Editing an antibody Fv against a bacterial DUF167 protein

The target was a bacterial DUF167 domain-containing protein, possibly just one domain of it.

Target sequence: MQKKISVAVKTGSKIEGYKILDDGTLKISIKERPVENKANEAVIRKIAEIYDTPKNKITIKTGLKSKNKIVVIDE

Starting Fv: VH: EVQLVESGGGVVQPGRSLRLSCAASGFTLGEKAMHWVRQAPGKGLEWVAVILAGRGNKYYADSVKGRFTISRDNSKSTLYLQMNNLRAEDTAVYYCAREKDHEENYRYGSDPGLLYWGQGTLVTVSS VL: QSVLTQPPSVSAAPGQKVTISCSGSSSLLKNGAVSWYQQLPGTAPKLLIYDSSKRPSGIPDRFSGSKSGTSATLGITGLQTGDEADYYCGTLDPRTMTFVFGGGTKLTVL

Structure prediction before any mutation:
């Protein structure tokens, strides 16, 4: 079973954190620069922490180069 | 000013249905996640359901799944809880609630909490 | 049993300080925020604390909140007889998109 999560990413933030918006979107602030490899790795790490799930079960399905991503968690 | 007013409570027999309403004013209903929370007499708070903003995805407590349906009519600014197959343990005061507005500055795990509450409507399920 | 654990009751004298704890699983509290609610007899719940430590407008600063690891704490200083109420912690579980309340703590001011 896969869970799909809409994710909005803010890179280069002084303060890391997350919130669930009124529409269910996971908004994540990360310190990493908007360099695709580093930002995407940080997003996966944060989602792993939030959802208590191993990183290898988390995949960015769409939006690898975008602030707006669809992320999938294999359950 | 945000206001929430519940109505539709009453005394019903087990197995029957009841629909609760929550009249919302002071904000655009469809732009906010909306909740139902209940409290049985002498007991603690029990979260019941949420309808999210936008598409209106819905989530329920296990105790009511398959029996209760949360919905809204944005044109009437009204939130609903359809309660089917009522049981004695559904006897409670039912509140509608709305989250506080989200802040731009947040720490890890930001949660605005439920700031706005109605005064509740009593549902009694009795033979 | 609630997934958020609170002591069933606490008591203290007027003018003193009391703390109320709220414990949960790592997946629920370690990386999440906690909100606190006061419920005076016969009234709707009132938000006291959000984001684990912030007060909404109109809540006096003698109410405070903190969170460390899997435990959150509500502190009340300068206790007044009007603080006698039930207190609940709550949090959003992002995995299920459900909200959860603690079982509640009855505060008695002796």
């Amino acid at each position: 079973m896969q869970k799909k999560i809409s994710v909005a990413v803010k890179t280069g933030s002084k303060i890391e954190g997350y919130k669930i918006l009124d529409d269910g979107t996971l908004k994540i602030s990360i310190k990493e620069r908007p360099v695709e490899n580093k930002a995407n790795e940080a997003v996966i790490r944060k989602i792993a922490e939030i959802y208590d799930t191993p990183k290898n079960k988390i995949t960015i399905k769409t939006g690898l180069k975008s602030k707006n991503k669809i992320v999938v968690i294999d359950e | 000013e945000v206001q929430l007013v519940e109505s539709g409570g009453g005394v019903v027999q087990p197995g029957r249905s009841l629909r609760l309403s929550c009249a919302a004013s002071g904000f655009t209903l469809g732009e906010k996640a909306m909740h139902w929370v209940r409290q049985a007499p002498g007991k603690g708070l029990e979260w019941v359901a949420v309808i999210l903003a936008g598409r209106g995805n819905k989530y329920y407590a296990d105790s009511v799944k398959g029996r209760f349906t949360i919905s809204r009519d944005n044109s009437k600014s009204t939130l609903y809880l359809q309660m089917n197959n009522l049981r004695a343990e559904d006897t409670a005061v039912y509140y509608c609630a709305r989250e506080k507005d989200h802040e731009e500055n947040y720490r890890y795990g930001s949660d605005p909490g439920l700031l706005y509450w109605g005064q509740g409507t009593l549902v009694t399920v009795s033979s | 049993q609630s997934v958020l654990t609170q002591p069933p009751s606490v008591s203290a004298a007027p003018g003193q300080k009391v703390t109320i704890s709220c414990s949960g699983s790592s997946s629920l509290l370690k990386n999440g925020a906690v909100s606190w609610y006061q419920q005076l007899p016969g009234t709707a719940p009132k938000l006291l604390i959000y984001d684990s430590s912030k007060r909404p407008s109109g809540i006096p600063d003698r109410f405070s909140g903190s969170k460390s690891g899997t435990s959150a704490t509500l502190g009340i200083t300068g206790l007044q007889t009007g603080d006698e109420a039930d207190y609940y912690c709550g949090t959003l579980d992002p995995r299920t998109m459900t909200f959860v309340f603690g079982g509640g703590t009855k505060l008695t001011v002796l």

The site centred on the target's strand from Gly17 to Leu21, with the Asp22 and Asp23 loop at its end and a helical patch at Glu49, Ile50 and Tyr51. Binder residues below always carry VH or VL, unlabelled residues belong to the target, and numbering is sequential along each chain. All structures and outcomes were computed, with each effect judged by comparing predicted interfaces, and nothing was measured. Each mutant was made from the running best and compared with it.

1. The VL L92Y mutant, modelled with the target, looked a far weaker binder and was dropped. VL Leu92 in CDR-L3 had packed against Ile20, a natural pairing of aliphatic side chains. With tyrosine, no reliable pose emerged. The ring may have been too bulky, but there were no contacts to check that against.

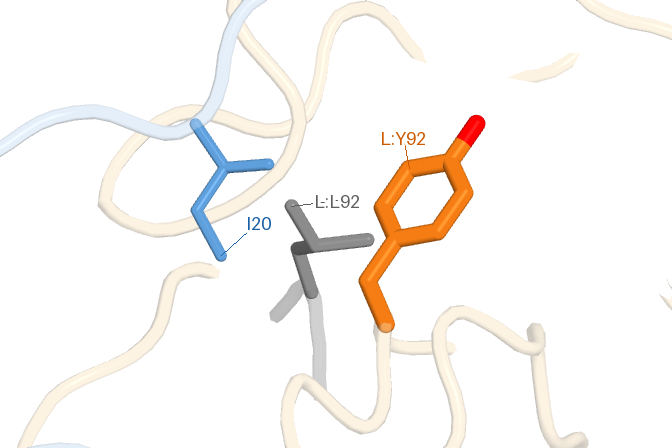
VL L92Y near target Ile20, with the old side chain gray, the new one orange and the target's residues blue. These views use one predicted model apiece and draw its polar contacts as dashes; the text follows the consensus of the predictions, so the two can differ.

2. VH G109L came out as a predicted loss and was not kept. VH Gly109 in CDR-H3 had only grazed Tyr18, whereas leucine packed on Ile20 and hydrogen-bonded to it, backbone to backbone. However, the pose moved, and VH Ala33, VH Leu52 and VH Ala53 lost contacts with Asp22 and Asp23. The new interactions apparently did not repay that.

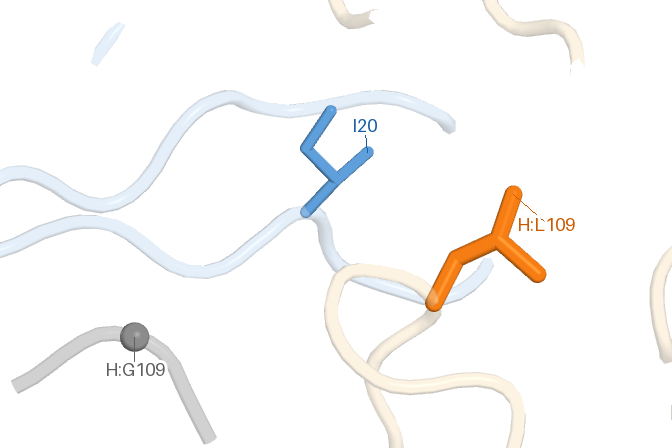
VH G109L near target Ile20, with the old binder laid onto the new pose.

3. For VH E31L + Y106R, predicted binding worsened, and both edits were discarded. VH position 31 in CDR-H1 just brushed Asp22 either way. VH Tyr106 in CDR-H3 had lain across Gly17, Tyr18, Lys19 and Ser29, hydrogen-bonding to the last, while arginine found no stable contact. A positive charge near Lys19 is a plausible culprit, though the edits were not separated.

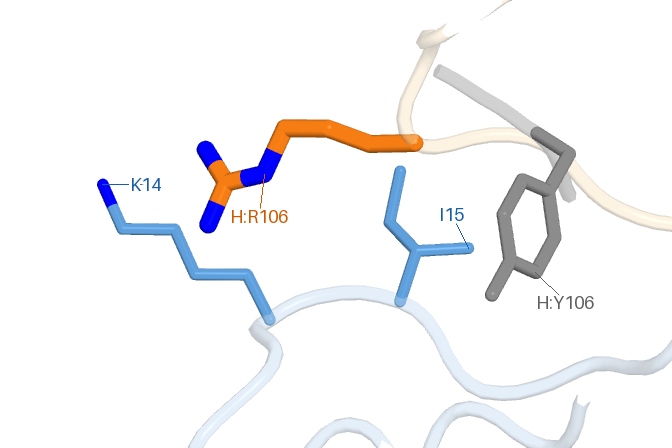
VH Y106R with target Lys14 and Ile15, the old binder laid onto the new pose.

4. By the model's reckoning, VH E99T bound more strongly, and it became the running best. VH Glu99 in CDR-H3 had placed a negative charge close to Asp22. Threonine replaced that likely repulsion with a hydrogen bond to the same residue, which seemingly outweighed losing the backbone bond from VH Ala33 to Asp22.

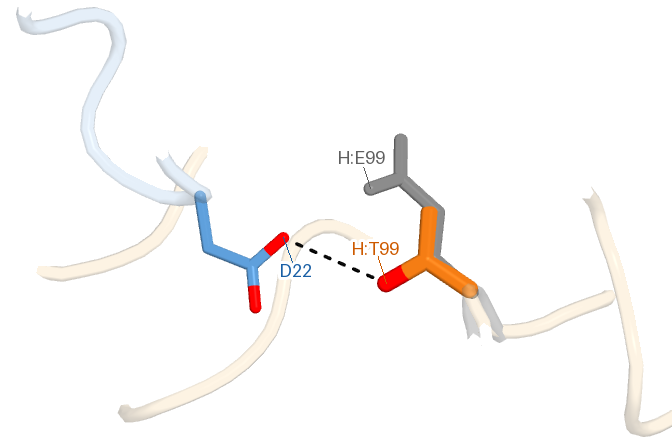
VH E99T beside target Asp22.

5. Predicted binding under VL N31W + R95V was impaired, so neither edit stayed. In CDR-L1, tryptophan gave up the backbone hydrogen bond from VL Asn31 to Tyr18, instead packing on Tyr18, Lys46 and Glu49 and bonding to Glu49. In CDR-L3, valine kept the contacts of VL Arg95 with Lys3 and Tyr51. Elsewhere, VL Pro94 came off Tyr51 and VH Tyr106 lost its Ser29 bond, so the big ring may have disturbed the surrounding fit.

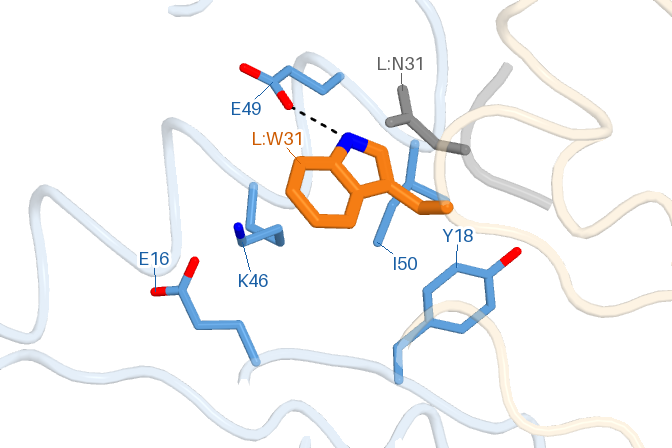
VL N31W among target Tyr18, Lys46, Glu49 and Ile50.

6. With VH Y106L in the binder, predicted affinity held about level, and the tyrosine was retained. Leucine covered the same Gly17, Tyr18, Lys19 and Ser29 surface without the hydrogen bond to Ser29. That suggested nonpolar packing mattered more here than the hydroxyl or aromaticity.

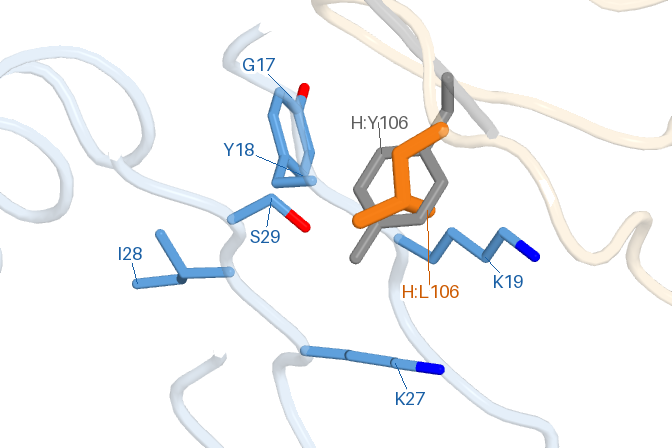
VH Y106L against target Gly17, Tyr18, Lys19 and Ser29.

7. The VH Y106S + R107L mutant modelled as much the same binder and was not adopted. Serine gave up the tyrosine's broad packing and hardly reached Lys19. Next door, VH Arg107 had rested on Ile15, but leucine packed on Lys19 and made a backbone bond with Tyr18. It may have covered for the missing ring, so this did not show that serine alone was harmless.

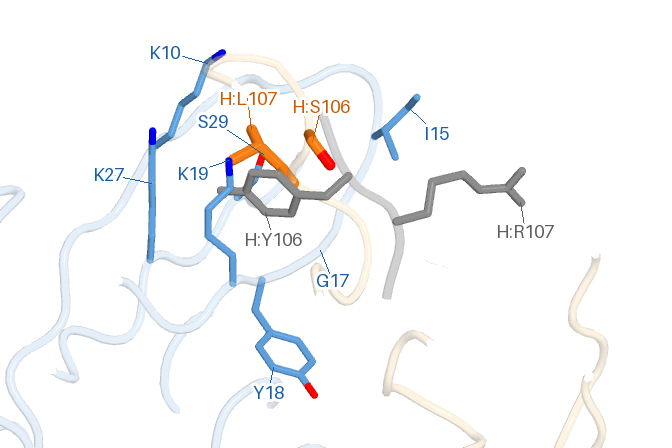
VH Y106S + R107L with target Ile15, Gly17, Tyr18, Lys19 and Ser29.

8. VH E103D + VL N31H was a predicted gain, and both edits entered the running best. The shorter acid in CDR-H3 kept the backbone hydrogen bond to Lys19. Histidine kept the backbone bond to Tyr18 and added packing on Glu49, while VH Ala33 regained its bond to Asp22. A compact ring may suit that spot, but neither edit could be credited alone.

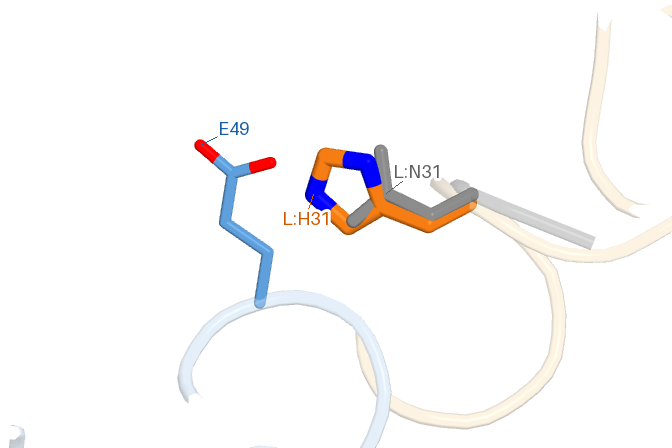
VL N31H beside target Glu49.

9. For VH Y106K, modelled binding weakened, and the edit was dropped. Lysine exchanged the tyrosine's packing and Ser29 bond for a backbone bond to Lys19. VH Arg107 also left Ile15, and VH Ser110 moved from Lys19 to Tyr18. As with arginine, a cation probably made a poor cover for a surface bearing Lys19 and Lys27.

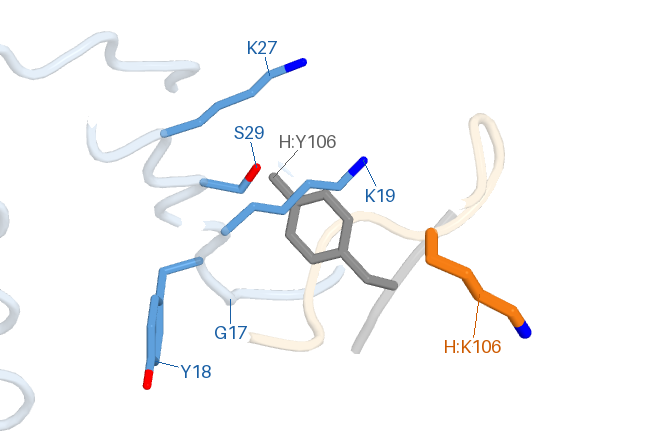
VH Y106K with target Gly17, Tyr18, Lys19, Lys27 and Ser29.

10. The model rated VH R55Q about as good as the running best, which stayed unchanged. Neither arginine nor glutamine at this CDR-H2 position made a lasting contact with the target, so removing the charge presumably had little to act on.

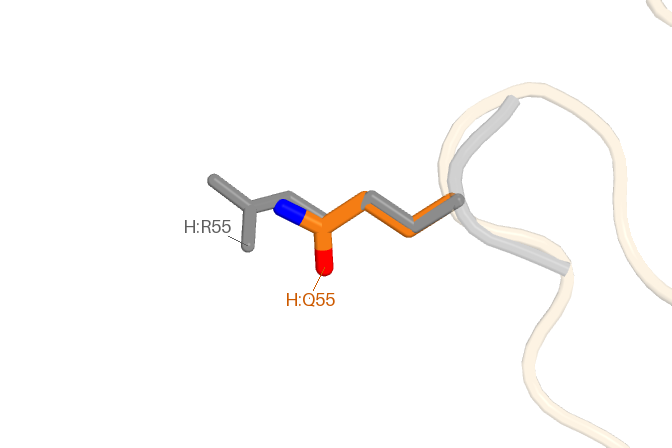
VH R55Q, with no target residue close enough to draw.

11. Binding under VH H102D + VL S27L was predicted to suffer, and the pair was discarded. VH His102 in CDR-H3 had packed on Lys19 and Leu21 and bonded to the Ile20 backbone. Aspartate formed a salt bridge with Lys19, but lost the Ile20 and Leu21 contacts and sat close to Asp22, likely reviving the repulsion removed earlier. VL position 27 in CDR-L1 packed on Asp52 either way, though a cost from the leucine could not be excluded.

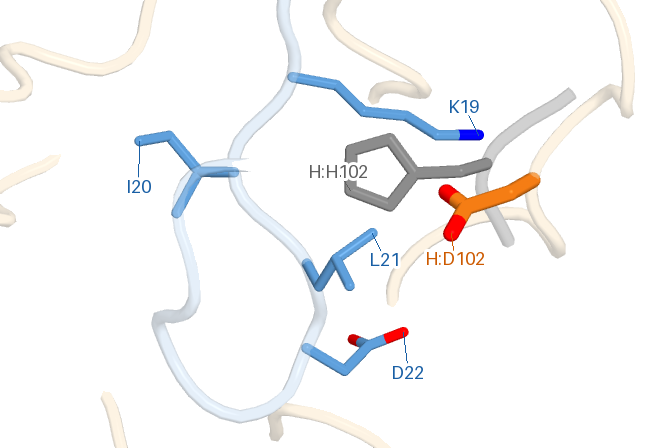
VH H102D with target Lys19, Ile20, Leu21 and Asp22.

12. When VL P94Y went in, predicted affinity fell, so the proline stayed. VL Pro94 in CDR-L3 had packed on Ile50 and Tyr51 and made a backbone bond to Lys3. Tyrosine lay on Tyr18 and Ile20 instead, and VL Ser27 lost touch with Asp52. Proline's compact, rigid ring probably held this loop against the helix.

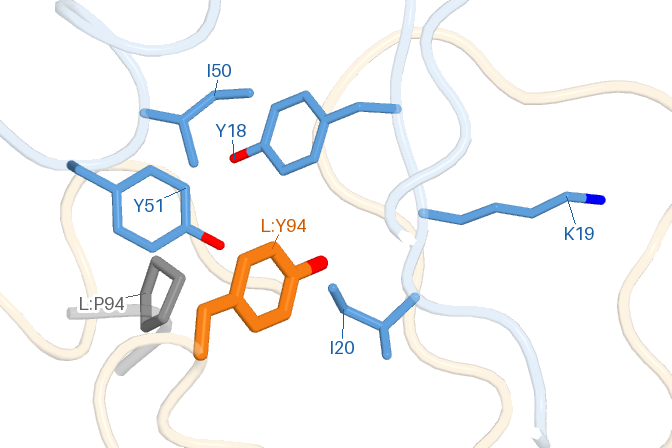
VL P94Y among target Tyr18, Ile20, Ile50 and Tyr51.

13. The VH K32R + N105K mutant looked a stronger binder in the model and became the running best. VH Lys32 in CDR-H1 had scarcely met Asp22, whereas arginine, with its longer reach, formed a salt bridge. VH position 105 went from no stable contact to grazing Ile15 and Lys19. CDR-H3 also resettled: VH Tyr106 extended onto Lys27 and Ile28, and VH Arg107 took over the Tyr18 backbone bond from VH Ser110. The salt bridge was an appealing explanation, but was never isolated.

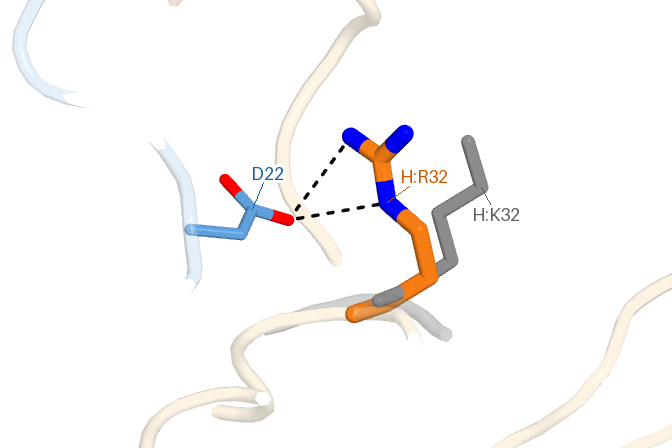
VH K32R beside target Asp22.

14. VH Y108W + VL P94A registered as a predicted loss and was not kept. VH Tyr108 in CDR-H3 had packed on Gly17 and Tyr18 and hydrogen-bonded to Glu49. Tryptophan spread onto Lys46, Glu49 and Ile50 but lacked that bond. Alanine lost the proline's Lys3 bond and its packing on Ile50 and Tyr51. Either edit could have been responsible.

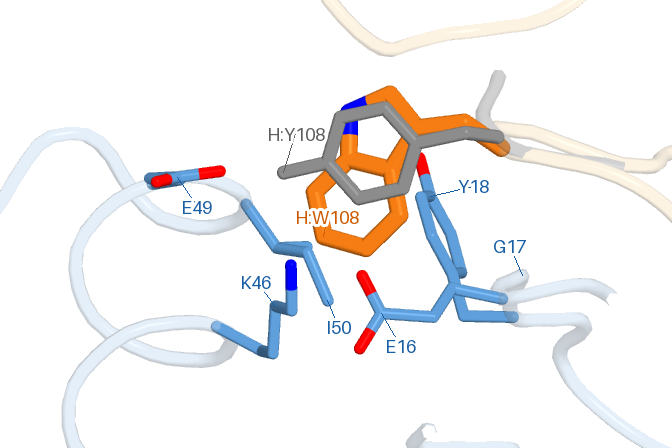
VH Y108W with target Gly17, Tyr18, Lys46, Glu49 and Ile50.

15. For VL H31Y, computed binding worsened, and histidine was retained. Tyrosine made the same Tyr18 backbone bond and Glu49 packing, so its own contacts did not explain the result. However, VH Tyr108 came off Gly17 and Tyr18. A larger ring may have crowded its neighbours, which would also fit the earlier tryptophan.

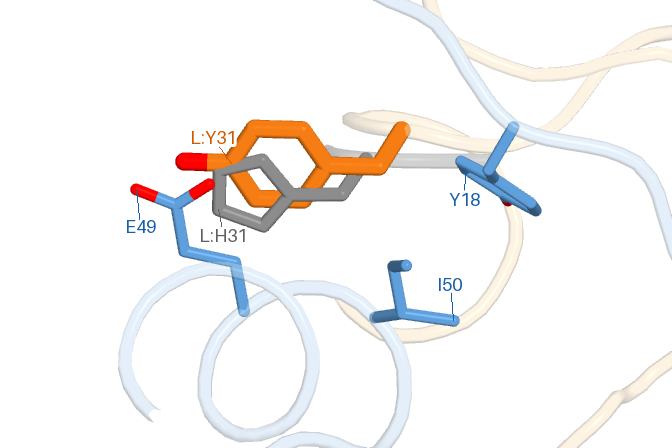
VL H31Y with target Tyr18, Glu49 and Ile50.

16. By the model's estimate, VL G32S bound more weakly, so it was dropped. VL Gly32 in CDR-L1 had only skimmed Tyr18, and serine hydrogen-bonded to it. VH Tyr108 and VH Ser110 gained contacts too, but VH Glu104 lost its backbone bond to Lys19 and VL Arg95 its salt bridge with Asp52. Why that trade was unfavorable remained unclear.

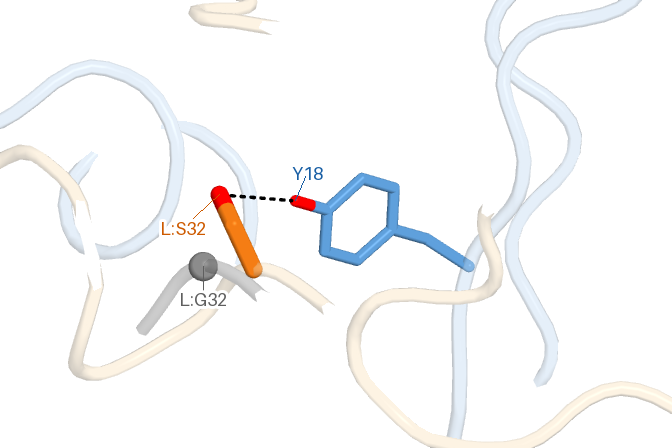
VL G32S beside target Tyr18.

17. Predicted binding under VH Y108G was severely impaired, and the edit was discarded. Glycine lost the packing on Gly17 and Tyr18 and the Glu49 bond, merely brushing Asp22. VH Tyr106 also left Gly17 and Tyr18, and the VH Arg32 salt bridge broke. The ring probably braced CDR-H3 as well as touching the target.

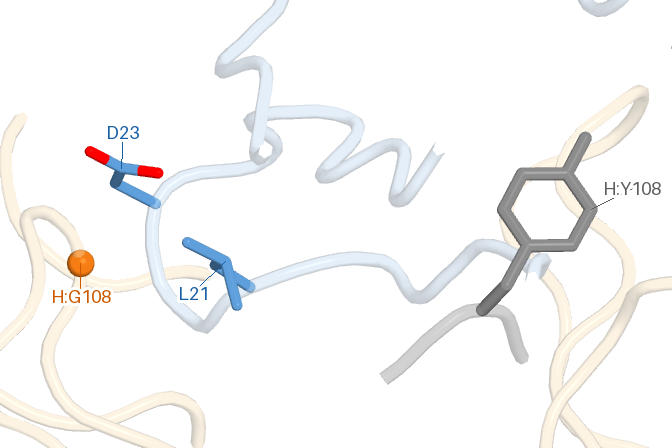
VH Y108G with target Leu21 and Asp23, the old binder laid onto the new pose.

18. With VH Y106N, predicted affinity fell sharply, and the tyrosine stayed. It had covered Gly17 to Lys19 and Lys27 to Ser29, while asparagine held no contact. The pose shifted, and VH His102, VH Asp103 and VH Glu104 lost their bonds to Ile20 or Lys19. The loop seemingly needed nonpolar packing here, and unlike the serine mutant, this one had no neighbouring leucine to supply it.

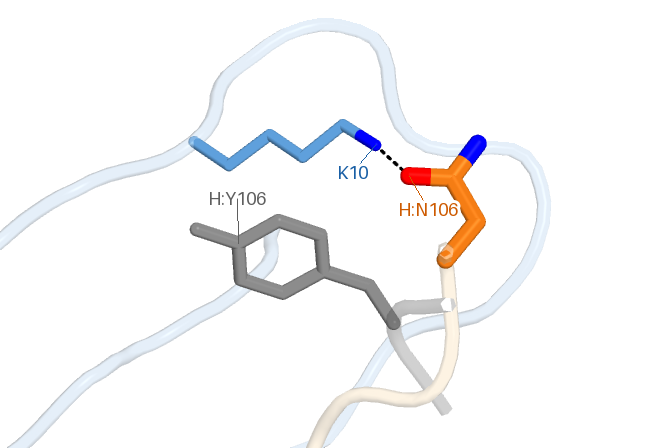
VH Y106N with target Lys10, the old binder laid onto the new pose.

The overall best was mutant 13, carrying VH K32R + E99T + E103D + N105K and VL N31H. It was predicted to bind far better than the start, with a confidently modelled interface.

Final Fv: VH: EVQLVESGGGVVQPGRSLRLSCAASGFTLGERAMHWVRQAPGKGLEWVAVILAGRGNKYYADSVKGRFTISRDNSKSTLYLQMNNLRAEDTAVYYCARTKDHDEKYRYGSDPGLLYWGQGTLVTVSS VL: QSVLTQPPSVSAAPGQKVTISCSGSSSLLKHGAVSWYQQLPGTAPKLLIYDSSKRPSGIPDRFSGSKSGTSATLGITGLQTGDEADYYCGTLDPRTMTFVFGGGTKLTVL

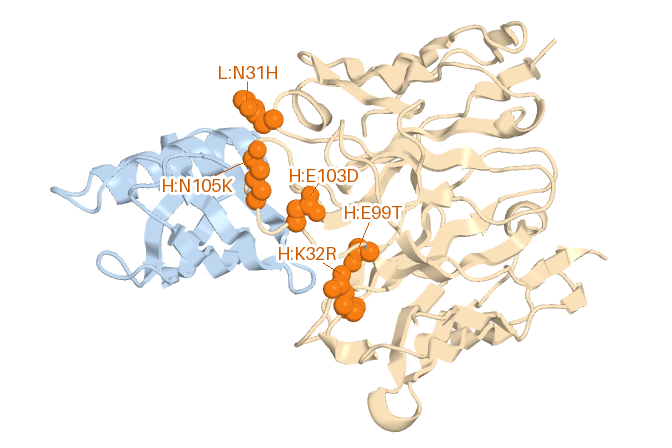
The final complex, with the target pale blue, the binder pale orange and the side chains that differ from the start as orange spheres.

So what did this target want? At Asp22, the predictions favored a neutral hydrogen-bonding partner, VH Thr99, and the best design added a positive one, VH Arg32, alongside the backbone bonds of VH Ala33 and VH Ala53. Along the Gly17 to Ile20 strand, they favored hydrogen bonds from VH His102 and the CDR-H3 backbone, plus substantial packing. That meant tyrosine at VH 108 and tyrosine at VH 106, where leucine did about as well when tried. On the VL side, they favored compact side chains: leucine at 92 against Ile20, proline at 94 against Ile50 and Tyr51, histidine at 31 against Glu49, and glycine at 32.

The predictions argued against acids near Asp22, cations or an unsupported small polar residue at VH 106, removing the ring at VH 108, and extra bulk at VH 109 or VL 31, 32, 92 and 94. A new contact was often not enough when it displaced existing ones.